Engineer: A methionine lies at the heart of this site, in a greasy patch bordered by acidic residues. The target is a bacterial acyl carrier protein, and the binder is a 92-residue minibinder.

Target: MPTSTELQLQQLVAAKLKVGPERVPLDQSLMDDLGLDSFDVMSVILEIEEAFAPATLSDEAAQELKTLREVAAYIDEQLANQTDLTGF

Starting binder: SRRLSQMSPAELRAEMEEMREMHRTQKPRMEALLAAVEEALPRLLPSPPPPSRAGASMERRLRHLASTLRRFIRLFDVFFEERMEQIRRQLQ

Here is the predicted structure of the unmutated complex.
């Protein structure tokens, strides 16, 4: 069952793929398997940064994170770090 | 990826040449657009605040556009370099 972040990412990508969000796979590569070109992926990254502000994808993360599951985990870690008033 | 693995060395080199030409022509166009947006933002200079609500709203929209465009140009470089490296590795 997808997490809340994973569901939101499926919704963002669904528009690019013109499919229902439930049909967007979480474990396949956006470029290699799903056929999104670089401009589509850049557009998705910008939409993610807008939707989950102030979370951002570093340049390294943008290069290395290939699946929505990986991206969701990165976002969740970033948001958890921003709300952790006691963890450091 | 499936597409790179199916290309001949000549096709891969042609793809690299096309990518370099696109990067060379498109990046300055995007940078010129960013410069034009930033030049339209006189309220960002050390000066009095905008005199009206309409001026403040336009300033926020232009700042957002500049920020978005700046990030897009950065990503364009990132993905250009990554794809070039992938092709070079395929040519080994």
């Amino acid at each position: 069952m997808p997490t809340s972040t994973e569901l939101q990412l499926q919704q963002l990508v669904a528009a690019k793929l013109k499919v229902g969000p439930e049909r967007v796979p979480l474990d396949q590569s956006l470029m290699d398997d799903l056929g999104l070109d670089s401009f589509d992926v850049m557009s998705v990254i910008l939409e993610i940064e807008e939707a989950f502000a102030p979370a951002t994808l570093s340049d390294e993360a943008a290069q290395e994170l290939k699946t929505l599951r990986e991206v969701a985990a990165y976002i969740d870690e970033q948001l958890a770090n921003q709300t952790d008033l006691t963890g450091f | 990826s499936r597409r790179l693995s199916q290309m001949s060395p000549a096709e891969l080199r042609a793809e690299m040449e096309e990518m370099r030409e696109m990067h060379r022509t498109q990046k300055p166009r995007m940078e010129a657009l960013l410069a034009a947006v930033e030049e339209a933002l006189p309220r960002l200079l050390p000066s009095p605040p905008p005199p009206s609500r309409a001026g403040a709203s336009m300033e926020r929209r232009l700042r957002h556009l500049a920020s978005t465009l700046r990030r897009f140009i950065r990503l364009f470089d990132v993905f250009f370099e990554e794809r070039m490296e992938q092709i070079r590795r395929q040519l080994q």

How do they meet?

Analyst: The structures and outcomes here all come from computation, with no experimental measurement behind them. The binder's second helix lays Phe72, Leu75, Phe76 and Phe79 over that methionine, the target's Met42, and its hydrophobic neighbors. Binder Arg71 and Arg74 pair with the acidic border. Each mutant is compared with the template, the best binder so far.

Engineer: What do T25I and A54G do?

Analyst: Predicted binding is weaker, and the model cannot place the binder reliably. Neither position, in the first and second helix respectively, has a steady target contact in the template, so contacts don't explain the loss.

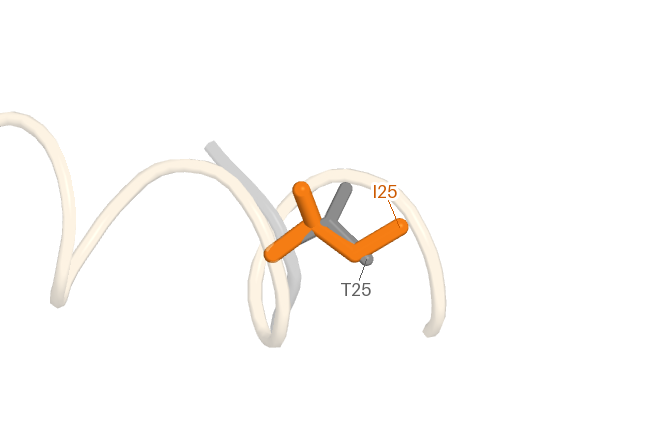
T25I overlaid on the template's pose, with the old side chain gray and the new one orange; target residues, blue in these close-ups, are too distant to appear. Throughout, dashed lines are the polar contacts of just the one model drawn; the discussion ignores those that don't recur across predictions.

Engineer: And V78H?

Analyst: This mutant is less likely to bind, by the model. Binder Val78 rests against the target's Asp59 and Gln63, and histidine leaves the pose uncertain. A larger, polar ring may fit that spot poorly.

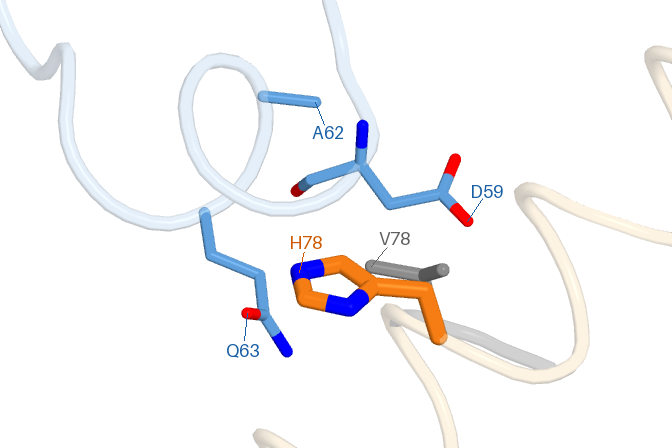
V78H overlaid on the template's pose, beside target Asp59, Ala62 and Gln63.

Engineer: How about R71L with F79Y?

Analyst: The pair is expected to hurt, and no dependable pose emerges. Binder Arg71 lies against the target's Leu46, forms salt bridges with Glu49 and Asp59, and hydrogen-bonds to the Leu57 backbone. Leucine cannot make those polar links. Tyrosine adds a hydroxyl where binder Phe79 meets target Met31, Val41, Met42 and Ile45. Either could be responsible.

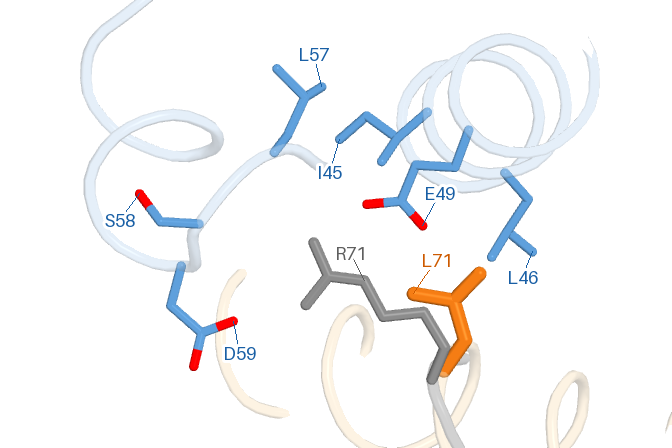
R71L overlaid on the template's pose, near target Leu46, Glu49, Leu57 and Asp59.

Engineer: What about S1N and F79M?

Analyst: Predicted binding weakens, with the placement in doubt. Binder Ser1, in the opening loop, touches target Asp32. Methionine keeps position 79 hydrophobic but may fill the space less well than a flat ring, though the substitutions can't be separated.

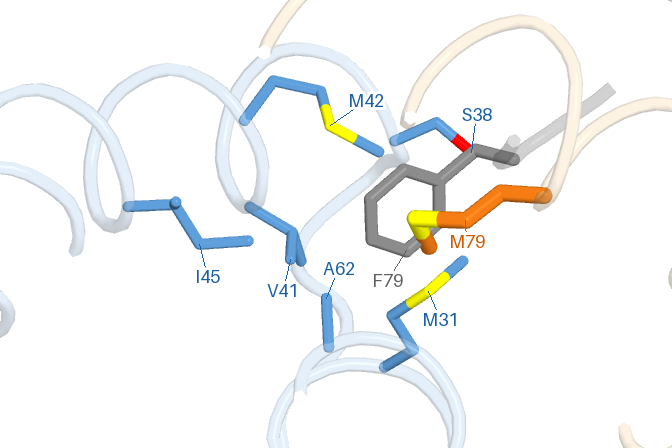
F79M among target Met31, Val41, Met42 and Ile45.

Engineer: Suppose F72Q accompanies F79Y?

Analyst: By the model, binding becomes less likely, and the pose is unresolved. Binder Phe72 covers the target's Phe39, Met42 and Leu46. A polar amide probably suits that surface poorly, but the tyrosine may contribute too.

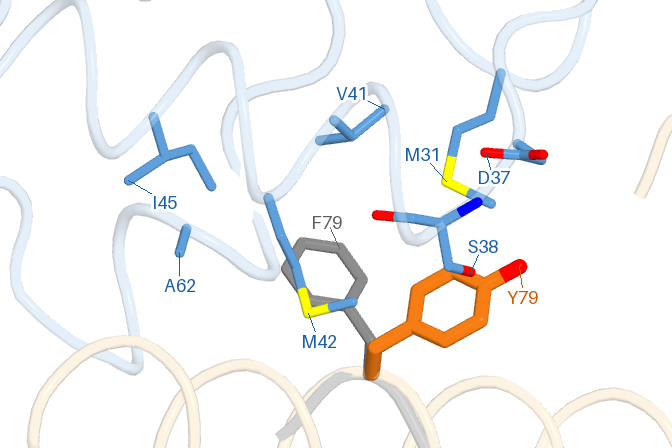
F79Y overlaid on the template's pose, near target Met31, Val41, Met42 and Ile45.

Engineer: What does H64R do?

Analyst: Predicted binding is stronger, and this mutant becomes the template. Neither residue holds a steady target contact from this spot on the second helix. Extra positive charge may suit the acidic target, but that is an inference.

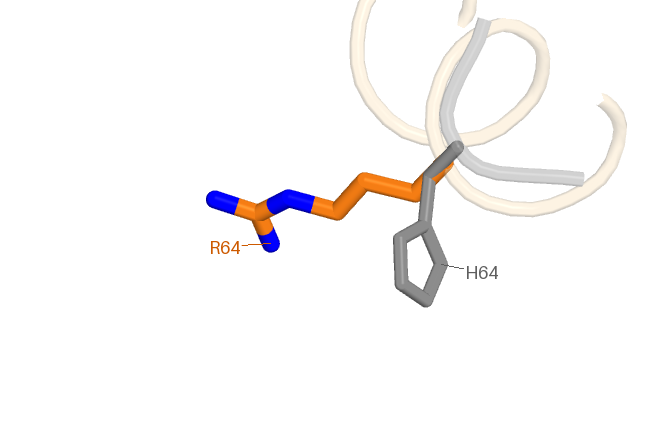
H64R, with no target residue near enough to draw.

Engineer: And M22F with M30Y?

Analyst: They are expected to help, and both carry forward. In the binder's first helix, Phe22 presses on target Phe39 as methionine did, while Tyr30 newly grazes it. Aromatic rings plausibly nestle well against that ring, though neither earns the credit alone. Binder Thr68 also gains contact with target Leu46, while binder Phe79 loses target Ala62.

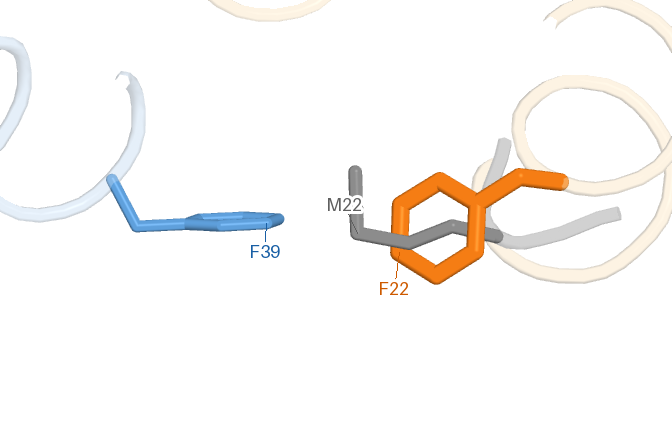
M22F beside target Phe39.

Engineer: How do R71Y and F79M fare?

Analyst: Predicted binding is far weaker, with no trustworthy pose. Tyrosine cannot reproduce the binder arginine's salt bridges to target Glu49 and Asp59, and methionine removes the ring against target Val41, Met42 and Ile45.

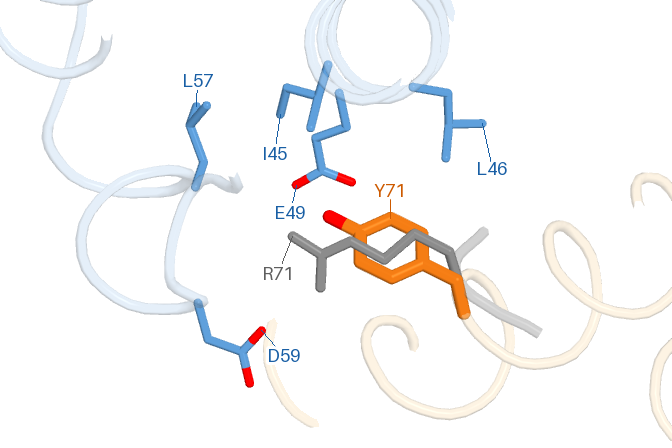
R71Y overlaid on the template's pose, near target Leu46, Glu49, Leu57 and Asp59.

Engineer: What about R61D and E85R?

Analyst: The mutant is more likely to bind, by the model, and takes over as template. These second-helix positions have no steady target contact before or after. Net charge is unchanged, so its distribution may matter, but contacts offer no explanation.

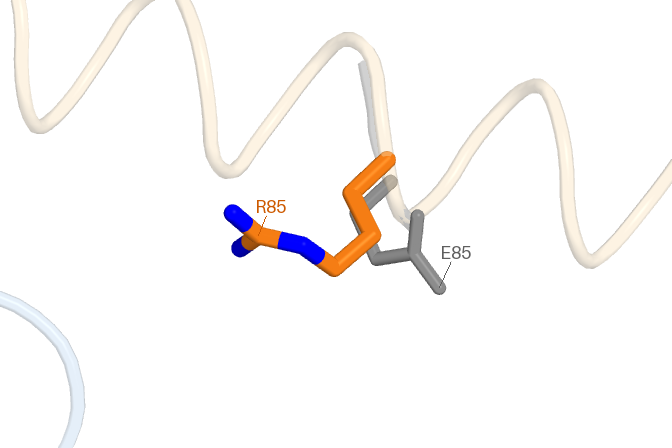
E85R, with no target residue within drawing range.

Engineer: And R3E, R71F and F79Y together?

Analyst: They are expected to hurt badly, and the model finds no convincing placement. Binder Arg3 brushes target Asp32, which glutamate could repel. Phenylalanine forfeits the polar links of binder Arg71, and tyrosine again brings a hydroxyl to a greasy surface.

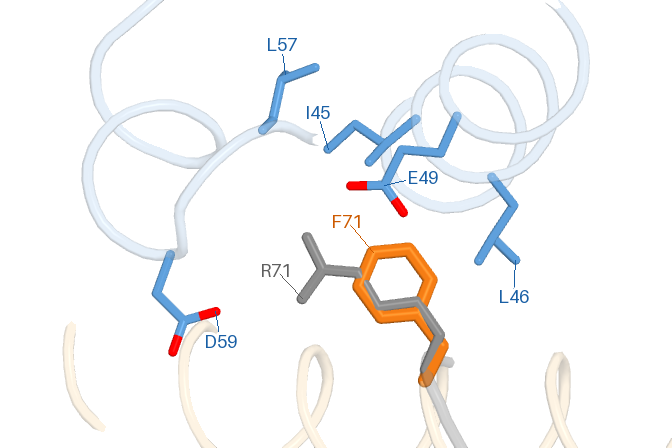
R71F overlaid on the template's pose, near target Leu46, Glu49, Leu57 and Asp59.

Engineer: What happens with T25I, E82A and R88Q?

Analyst: Predicted binding strengthens, and all three enter the template. Binder Ala82 touches target Gln63 as glutamate did, and binder Arg85 gains a hydrogen bond to that glutamine. Trimming the glutamate may free the arginine to reach it. Positions 25 and 88 stay without steady contacts, and T25I, earlier part of a losing pair, is tolerated here.

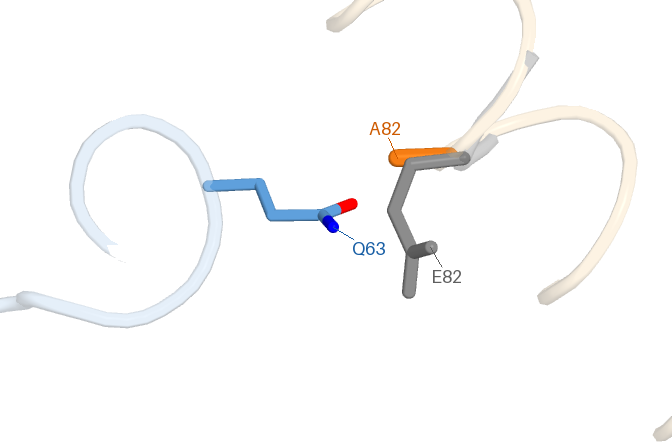
E82A beside target Gln63.

Engineer: How about R3A, F76L and R85M?

Analyst: The model makes this mutant less likely to bind. Binder position 3 loses its light touch on target Asp32 and Asp33, and position 85 its hydrogen bond to target Gln63. Binder Leu76 still meets target Phe39 and Met42, with a smaller side chain. Binder Thr68 and Phe79 lose target Leu46 and Ser38 respectively, while binder Val78 gains target Gln63. No single cause stands out.

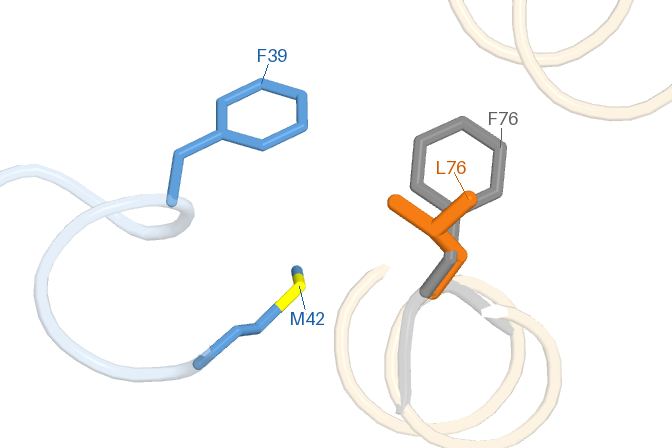
F76L against target Phe39 and Met42.

Engineer: And S5W with P42A?

Analyst: Predicted binding is about the same, so the template stays. Neither the loop position nor the first-helix one engages the target steadily, before or after. Binder Thr68 slips off target Leu46 at no evident cost.

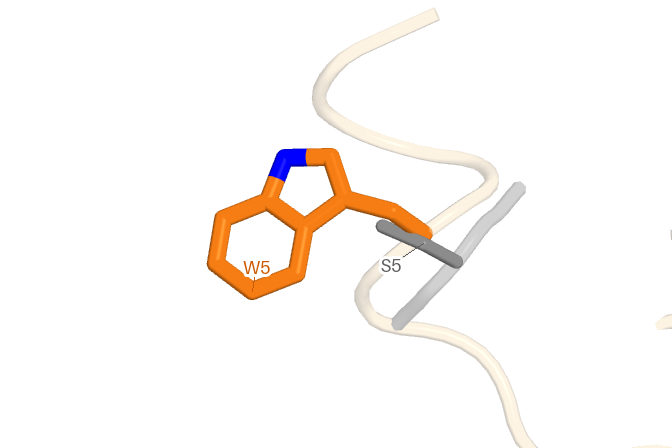
S5W, with no target residue close enough to show.

Engineer: What do V37A and S67H do?

Analyst: Little change is expected, and neither is kept. These positions, one in each helix, remain without steady target contacts, although binder Arg71 adds some packing against target Glu49.

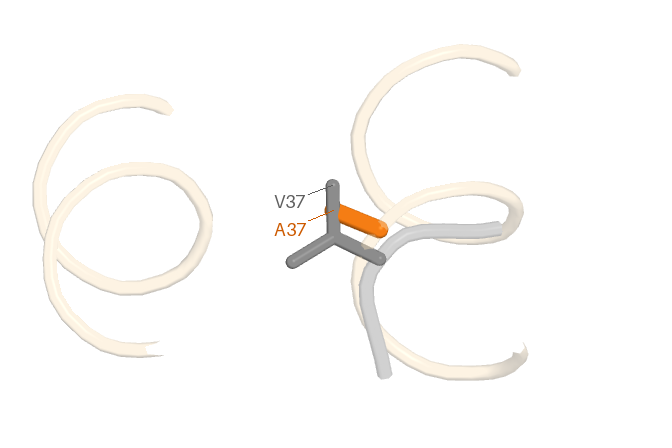
V37A, with no target residue in range.

Engineer: And E21A with E39R?

Analyst: Binding is about as likely as before, by the model, and the template stands. Both first-helix positions lack steady contacts either way, and binder Phe79 loses target Ser38. Added positive charge does not automatically help predicted binding.

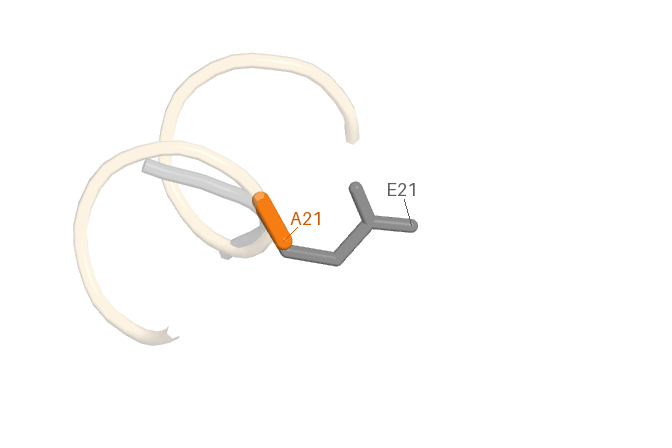
E21A, with no target residue nearby to draw.

Engineer: What about F22W, R71I and F79M?

Analyst: Predicted binding is much weaker, and the pose becomes unreliable. Tryptophan enlarges the ring that faces target Phe39, isoleucine cannot pair with target Glu49 or Asp59, and methionine replaces the ring over target Met42. The blame cannot be divided.

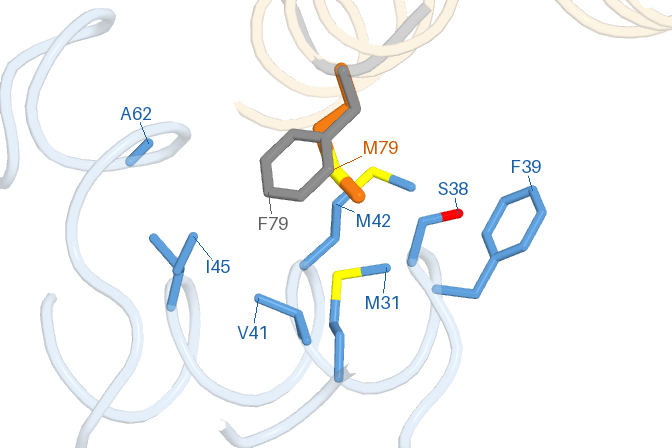
F79M overlaid on the template's pose, near target Ser38, Val41, Met42, Ile45 and Ala62.

Engineer: Which design comes out best?

Analyst: The one carrying M22F, T25I, M30Y, R61D, H64R, E82A, E85R and R88Q. Its predicted binding is far stronger than the starting binder's, with a confidently modelled interface in which binder Arg64 now forms a salt bridge with target Glu50.

Final binder: SRRLSQMSPAELRAEMEEMREFHRIQKPRYEALLAAVEEALPRLLPSPPPPSRAGASMERDLRRLASTLRRFIRLFDVFFEARMRQIQRQLQ

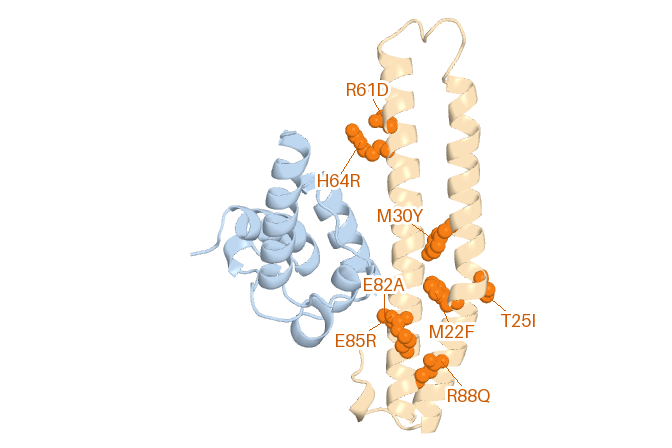
The final complex, with the target pale blue, the binder pale orange and side chains that differ from the start as orange spheres.

Engineer: So what does this target want?

Analyst: The predictions favor a hydrophobic face on the binder, with Phe72, Leu75, Phe76 and Phe79 covering the target's Phe39, Val41, Met42, Ile45 and Leu46, and binder Phe22 also meeting target Phe39. Around that face they favor arginines: binder Arg71 for target Glu49 and Asp59, Arg74 for target Asp59, Arg64 for target Glu50, and Arg85 for target Gln63. Compact side chains, binder Val78 and Ala82, suit the edge by target Asp59 and Gln63.

They argue against histidine at binder position 78, polar groups in the hydrophobic face, and replacing binder Arg71 or Phe79. Every mutant altering either of those two fares worse in the model, though neither is ever changed alone.